Side-chain replacements in an antibody Fv against a bacterial isomerase

The starting design was an antibody Fv set against a largely helical face of 5-carboxymethyl-2-hydroxymuconate isomerase from Alphaproteobacteria. All structures and binding outcomes described here came from computation, not experiment.

Target: MPHITIEFSKNLDKSLDMQKILQICLTTTKTNGLLDMSIVEARASQVDYGLTIEGEATFLHVKIALFPGRDAVKLATLSKAIHEELAAYANQEMNQTASISTQIVEMDPKFCFHS

Starting design: VH: EVQLQQSGAELVRPGALVKLSCKASGFSSSYNIMHWVKQRPEQGLELIGWIFLDDGEAIYDPKFQDKASITADTSSNTAYLQLSSLTSEDTAVYYCARPGPHFQVYWGQGTTLTVSS VL: DIKMTQSPSSMSASLGESVTITCKASRDIKGWLSWYQQKPWKSPKTLIYYTSQLIDGVPSRFSGSGSGQDYSLTISSLESDDTATYYCLQELSLLGTFGSGTKLELK

The predicted pose of the binder on its target:
Amino acid sequence: MPHITIEFSKNLDKSLDMQKILQICLTTTKTNGLLDMSIVEARASQVDYGLTIEGEATFLHVKIALFPGRDAVKLATLSKAIHEELAAYANQEMNQTASISTQIVEMDPKFCFHS
Amino acid sequence: EVQLQQSGAELVRPGALVKLSCKASGFSSSYNIMHWVKQRPEQGLELIGWIFLDDGEAIYDPKFQDKASITADTSSNTAYLQLSSLTSEDTAVYYCARPGPHFQVYWGQGTTLTVSS
Amino acid sequence: DIKMTQSPSSMSASLGESVTITCKASRDIKGWLSWYQQKPWKSPKTLIYYTSQLIDGVPSRFSGSGSGQDYSLTISSLESDDTATYYCLQELSLLGTFGSGTKLELK
Repeated sequence: MPHITIEFSKNLDKSLDMQKILQICLTTTKTNGLLDMSIVEARASQVDYGLTIEGEATFLHVKIALFPGRDAVKLATLSKAIHEELAAYANQEMNQTASISTQIVEMDPKFCFHS
Repeated sequence: EVQLQQSGAELVRPGALVKLSCKASGFSSSYNIMHWVKQRPEQGLELIGWIFLDDGEAIYDPKFQDKASITADTSSNTAYLQLSSLTSEDTAVYYCARPGPHFQVYWGQGTTLTVSS
Repeated sequence: DIKMTQSPSSMSASLGESVTITCKASRDIKGWLSWYQQKPWKSPKTLIYYTSQLIDGVPSRFSGSGSGQDYSLTISSLESDDTATYYCLQELSLLGTFGSGTKLELK
């Protein structure tokens, strides 16, 4: 079962609509065509503390966790598409720059269970 | 500039085979799917199937599994719809459609296929 | 295998009126429904995705709503340019399903 999880810095809470962010992730994933949407879950959590060498972190990071076996180019295409749509949304909504990143993570099926 | 250019109208006899094309230009590499859609005269839209343009993997509606073959030439960014054993039921306008940024869906201009004795 | 029941099949309405078109899915499609407009002699065009989200450039007099199995498209303040056939498309499954279409004519 694919999991889309988002960590975002607290200072984004007033600037971005997290329900809209989740919707963008799900819609982009659907449009991409790689995954069966009936088994995809998306959720977001706020990080209370974050720091960079330049001060308080302003970021949103997406992990797409799924089982191995899919083509690497298709996985990269999915990750890139989600990044592009989220970056476009953030650029429309914010006066400041946020670090936006996306990542594919492959889970070991020997250690994953679902009911 | 995003564009889908479809091949021209076809007039063919029953039992023949035809191959329609749809060339995409101006799309981001992040949007690599092409759909084919059939519309018979005075009837609605039917999804035939879709294909990943990067490797040619295709998915079909069961109703079209034995009628249609969807392929792609990744180097030219062109998708093809091949229809076999043509009958009057295959007379229709055929569209290609492809998603793009901001959840837009781009449609080709349509190709009219006429199957006539 | 998700069936879509779209109604009505056709309708007439006057300029400035409001109309509602409905689609019912054979199972819960969790909001994964789009609305398309096809004007005579033209390719289809997306109006709305994910139940209620307007595509850029679509007038706000088009609105979508619904949940579960039941969805609707409302067109308020009808204009002559709205003469078209409207289709829903369920997108929950890997292979989507169009509704049968609703032909709207302006009196």

Residues are numbered sequentially along each chain. VH Phe103 lay on target Ile24, Thr27 and Thr28, with VH Pro99 against Thr31 and VL Trp32 across Leu26, Thr27, Lys30 and Met37. VH Trp50 and Phe52 covered target loop residue Gly33. Polar contacts reached target Lys20, Lys30, Lys74, Lys80, Glu84 and Glu85. Each mutant was compared with the reference, the best design up to that point.

The first mutant, VH S29R/S30A with VL Y50Q, was predicted to weaken binding. In CDR-H1, Ser29 had hydrogen-bonded to target Lys80 and Ser30 to Glu84, while VL Tyr50 had rested on Gln23. No reliable pose emerged. Arginine beside a lysine, the missing hydroxyl or the lost ring could each have contributed.

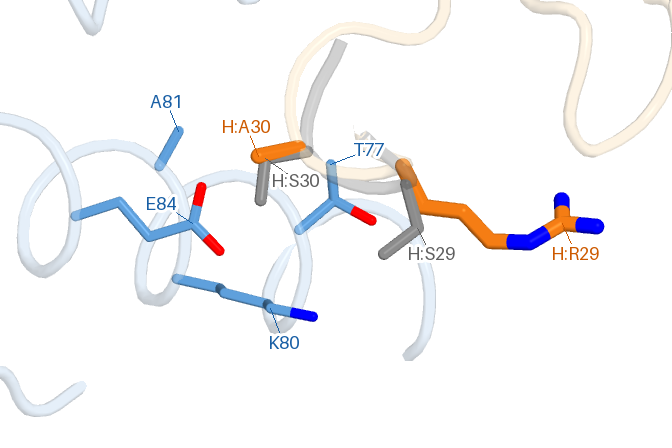
VH S29R/S30A near target Lys80, Ala81 and Glu84, with old side chains gray, new ones orange and target residues blue. Each close-up shows one of several predicted models, with close polar atoms joined by dashes; the discussion ignores those that don't recur across predictions.

VH Y31R/D55Y with VL Y49K was predicted to destabilize the complex severely, leaving its arrangement uncertain. Tyr31 had hydrogen-bonded to target Glu85, Asp55 had paired with Lys74, and framework Tyr49 had touched Thr27. Arginine might suit a glutamate, but this mutant also gave up a salt bridge and two existing rings.

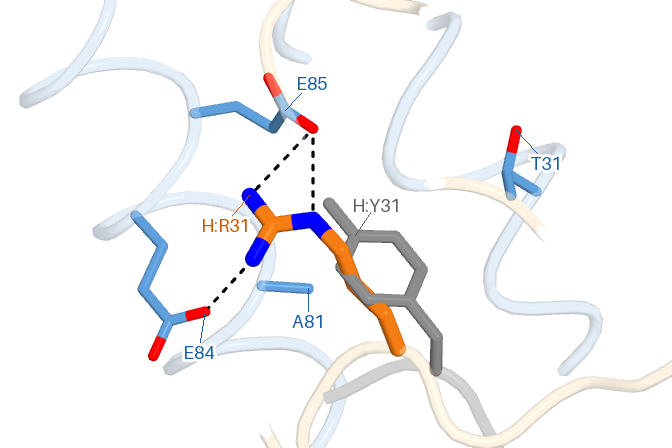
VH Y31R with target Thr31, Ala81, Glu84 and Glu85.

A large predicted weakening of binding followed VH S30R/I33S/F52W. Ser30 had sat against target Ala81, Ile33 against Asn32, and Phe52 against Gly33 and Lys74. Enlarging two side chains while shrinking another may have spoiled the fit, though there was no dependable pose to inspect.

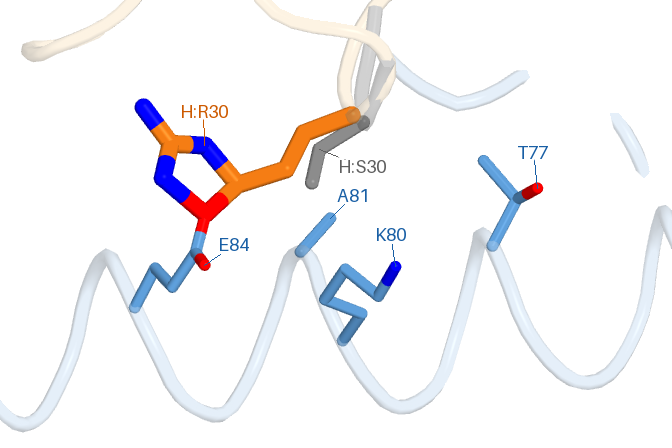
VH S30R with target Lys80, Ala81 and Glu84.

VL T51A left predicted binding essentially unchanged. Neither side chain at this CDR-L2 position made lasting contact with the target. Nearby VL Gln53 gained a hydrogen bond to target Gln23, without evident benefit.

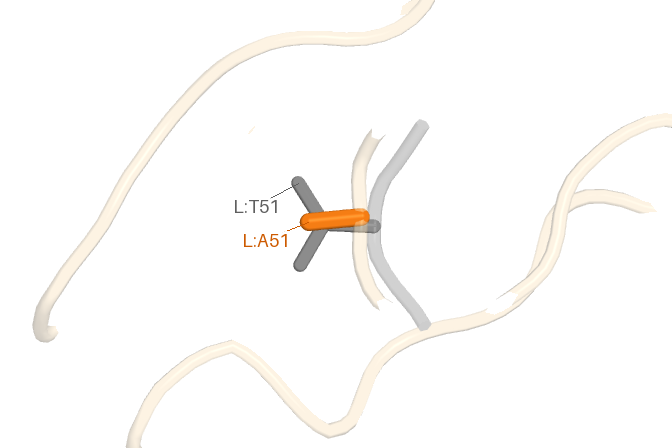
VL T51A, with no target residue close enough to draw.

With VL W32F, the complex was predicted to be about as stable as the reference. The smaller CDR-L1 ring kept target Leu26, Lys30 and Met37 but lost Thr27. Hydrogen bonds appeared elsewhere, including to the backbone of target Met37 and Ser38, perhaps offsetting the reduced packing.

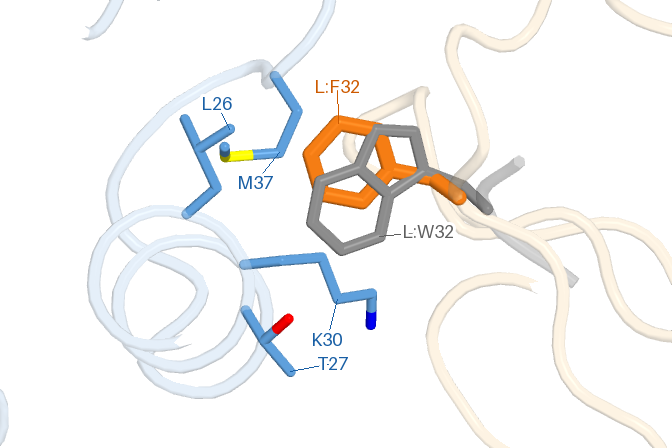
VL W32F with target Leu26, Thr27, Lys30 and Met37.

VL E91D was predicted neither to strengthen nor to weaken binding. Both acids packed against target Lys30 and made a backbone hydrogen bond to it. A main-chain bond need not depend on side-chain length, which may explain the tolerance in CDR-L3.

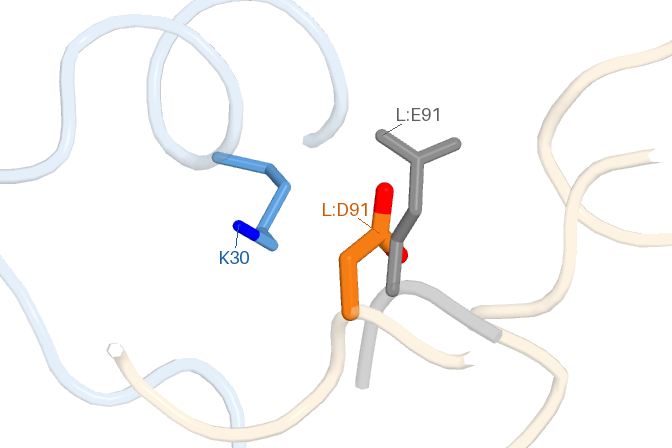
VL E91D beside target Lys30.

Combining VH S30D/N32Q with VL Y49I was predicted to destabilize the complex greatly. Aspartate replaced the serine that had bonded to target Glu84, plausibly bringing like charges together. However, VH Asn32 had grazed target Thr77 and VL Tyr49 had lain on Thr27, and without a credible pose the cause remained open.

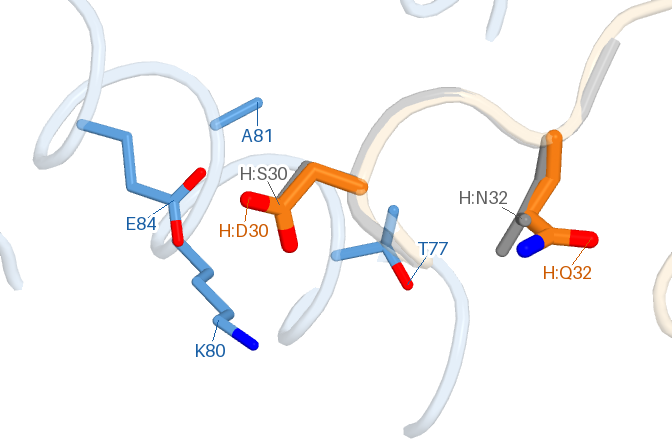
VH S30D/N32Q with target Thr77, Lys80, Ala81 and Glu84.

Predicted binding held steady with VL Q53Y. The CDR-L2 glutamine had hydrogen-bonded to target Lys20, whereas tyrosine leaned on Gln23. One polar contact was apparently exchanged for packing of similar worth.

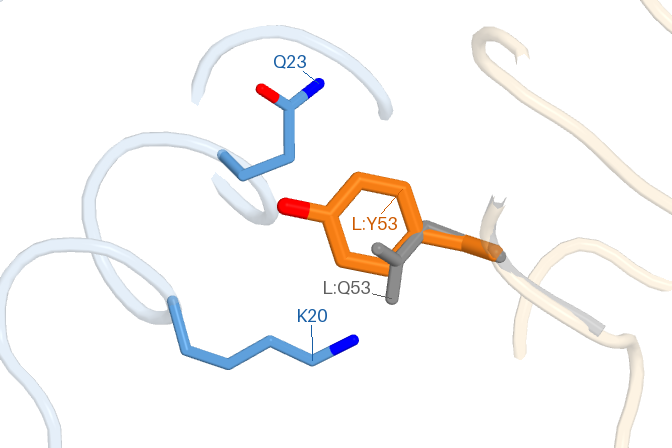
VL Q53Y with target Lys20 and Gln23.

VH W50I/D54E with VL Y50R was predicted to weaken binding sharply. It removed the rings lying on target Gly33 and Gln23 and lengthened an acid that had brushed Val73 and Lys74. Glycine exposes backbone that a flat ring can cover well, so isoleucine may have fitted poorly, but the pose was too uncertain to tell.

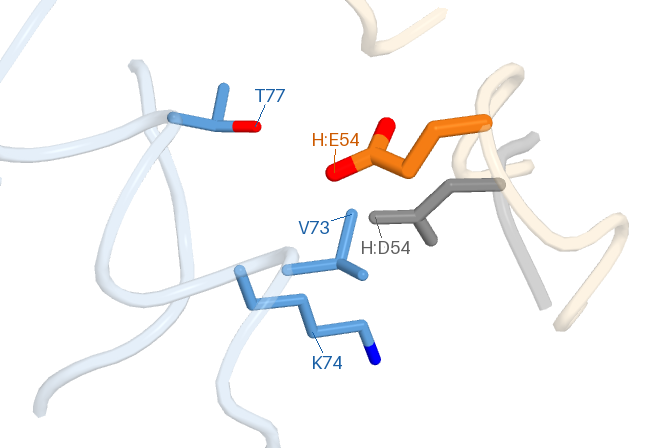
VH D54E with target Val73, Lys74 and Thr77.

On its own, VH P99L was predicted to destabilize the complex severely, and no trustworthy pose remained. Proline had packed on target Thr31 from CDR-H3. Leucine is bulkier and frees the backbone, so crowding or a changed loop shape was a likely cause.

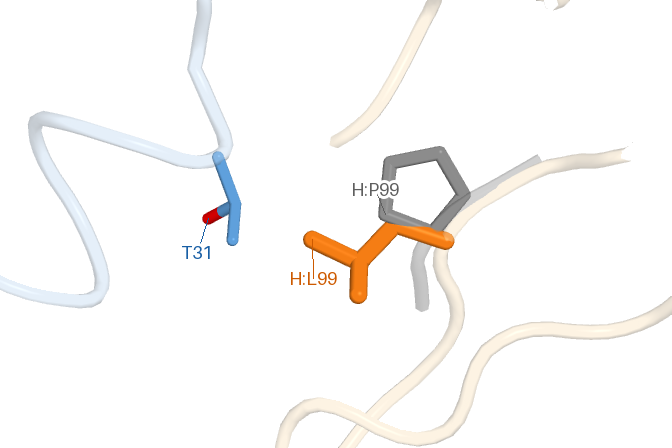
VH P99L beside target Thr31.

VH I33L/F103L with VL L94V made little difference to predicted binding. VH Leu33 still touched target Asn32, and Leu103 kept Ile24 and Thr27 while trading Thr28 for Glu85. VL Val94 only skimmed target Lys30. Elsewhere, VH Asp54 gained a salt bridge to target Lys74 and VH Trp50 left Gly33. These conservative hydrophobic replacements seemed tolerable together.

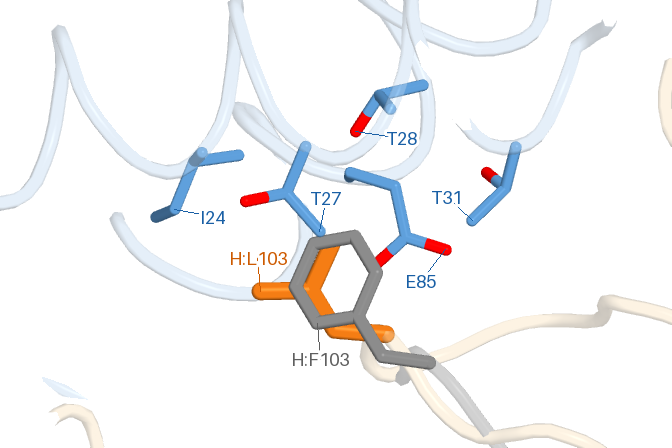
VH F103L with target Ile24, Thr27, Thr28 and Glu85.

VL L94K was predicted to strengthen binding and became the reference. In CDR-L3, leucine had grazed target Gly33 and Leu35, and lysine made similarly light contact with Lys30, Gly33 and Leu34. A flexible, polar side chain may suit this loop edge. VH Asp54 paired with target Lys74, but it had also done so in the preceding mutant, so the contacts did not fully explain the gain.

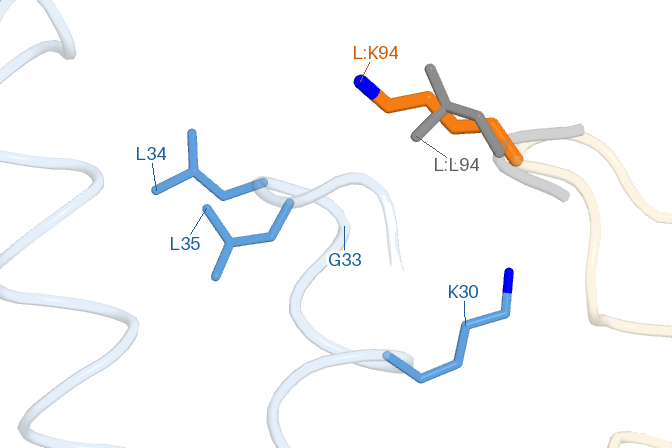
VL L94K with target Lys30, Gly33, Leu34 and Leu35.

Adding VL G31N had no appreciable effect on the predicted stability of the complex. Neither glycine nor asparagine at this CDR-L1 position engaged the target consistently, and the reference stayed as it was.

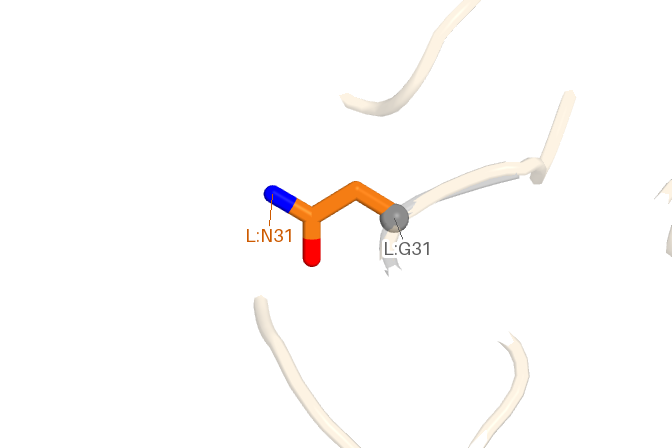
VL G31N, with no target residue within drawing range.

VH N32P/P101H with VL W32F was predicted to stabilize the complex, and all three replacements were carried forward. VH Pro32 lightly touched target Asn32 and Thr77, VH His101 approached Glu84 and Glu85, and VL Phe32 again gave up Thr27. VH Ser30 gained a backbone hydrogen bond to target Asn32 and VH Tyr31 settled onto Thr28 and Asn32, while VH Ser29 lost its bond to Lys80. Proline may have reshaped CDR-H1 favorably. W32F alone had been neutral earlier, which pointed toward the VH pair without singling out either.

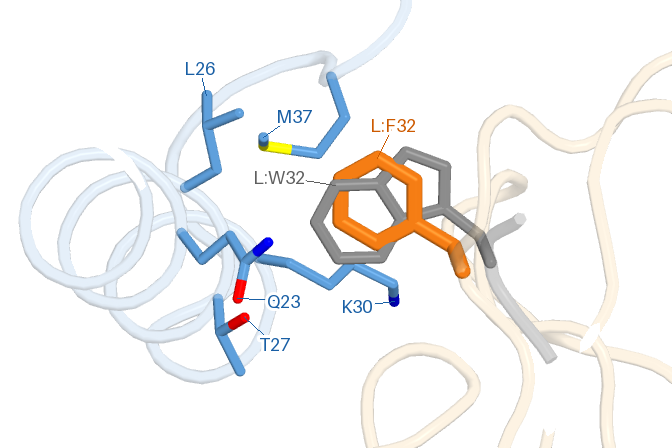
VL W32F with target Leu26, Thr27, Lys30 and Met37.

VH H102G with VL G31N/L95I was predicted to strengthen binding further and became the reference. Gly102 lost the histidine's side-chain hydrogen bond to target Glu85 but kept the backbone one, and neighboring VH His101 now bonded to that glutamate. VL Lys94 gained a hydrogen bond to the backbone of target Gly33. Neither VL replacement made steady contact. Glycine may have let CDR-H3 adjust, although its effect was not isolated.

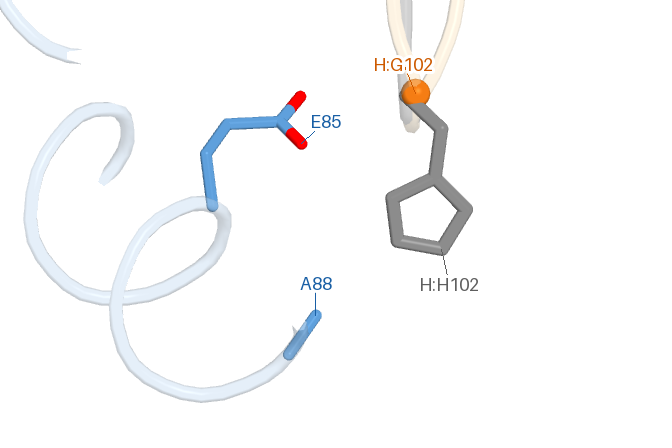
VH H102G with target Glu85 and Ala88.

This last mutant was the best overall, carrying VH N32P/P101H/H102G and VL G31N/W32F/L94K/L95I. It was predicted to bind far more strongly than the starting design, with moderate confidence in the modelled interface.

Final design: VH: EVQLQQSGAELVRPGALVKLSCKASGFSSSYPIMHWVKQRPEQGLELIGWIFLDDGEAIYDPKFQDKASITADTSSNTAYLQLSSLTSEDTAVYYCARPGHGFQVYWGQGTTLTVSS VL: DIKMTQSPSSMSASLGESVTITCKASRDIKNFLSWYQQKPWKSPKTLIYYTSQLIDGVPSRFSGSGSGQDYSLTISSLESDDTATYYCLQELSKIGTFGSGTKLELK

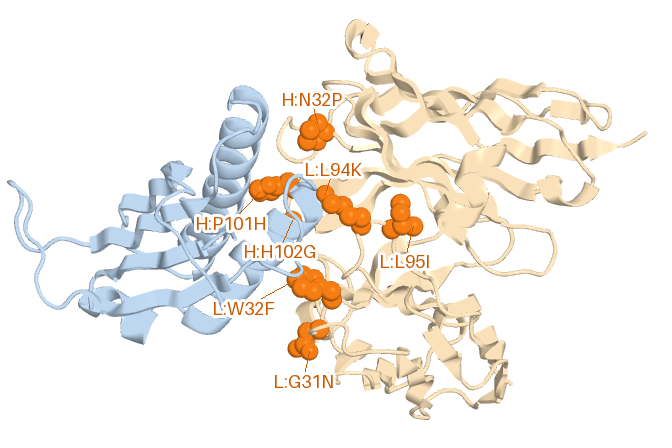
The final complex, with the target pale blue, the Fv pale orange and side chains that differ from the start as orange spheres.

For this target, the predictions favored nonpolar packing along the helix from Gln23 to Thr31: proline at VH 99, phenylalanine or possibly leucine at VH 103, an aromatic ring at VL 32, and tyrosines at VH 31, VL 49 and VL 50. Target Gly33 was covered by VH Trp50 and Phe52, with lysine favored beside it at VL 94. Around this core, VH Asp54 and Asp55 met target Lys74, VH Ser30 bonded to Glu84, and VH Tyr31, His101 and the Gly102 backbone bonded to Glu85. Proline at VH 32 and glycine at VH 102 belonged to favorable combinations.

The clearest replacement to avoid was leucine at VH 99. The predictions also went against every mutant that altered VH Ser30, VL Tyr49 or VL Tyr50, although those positions were only changed alongside others.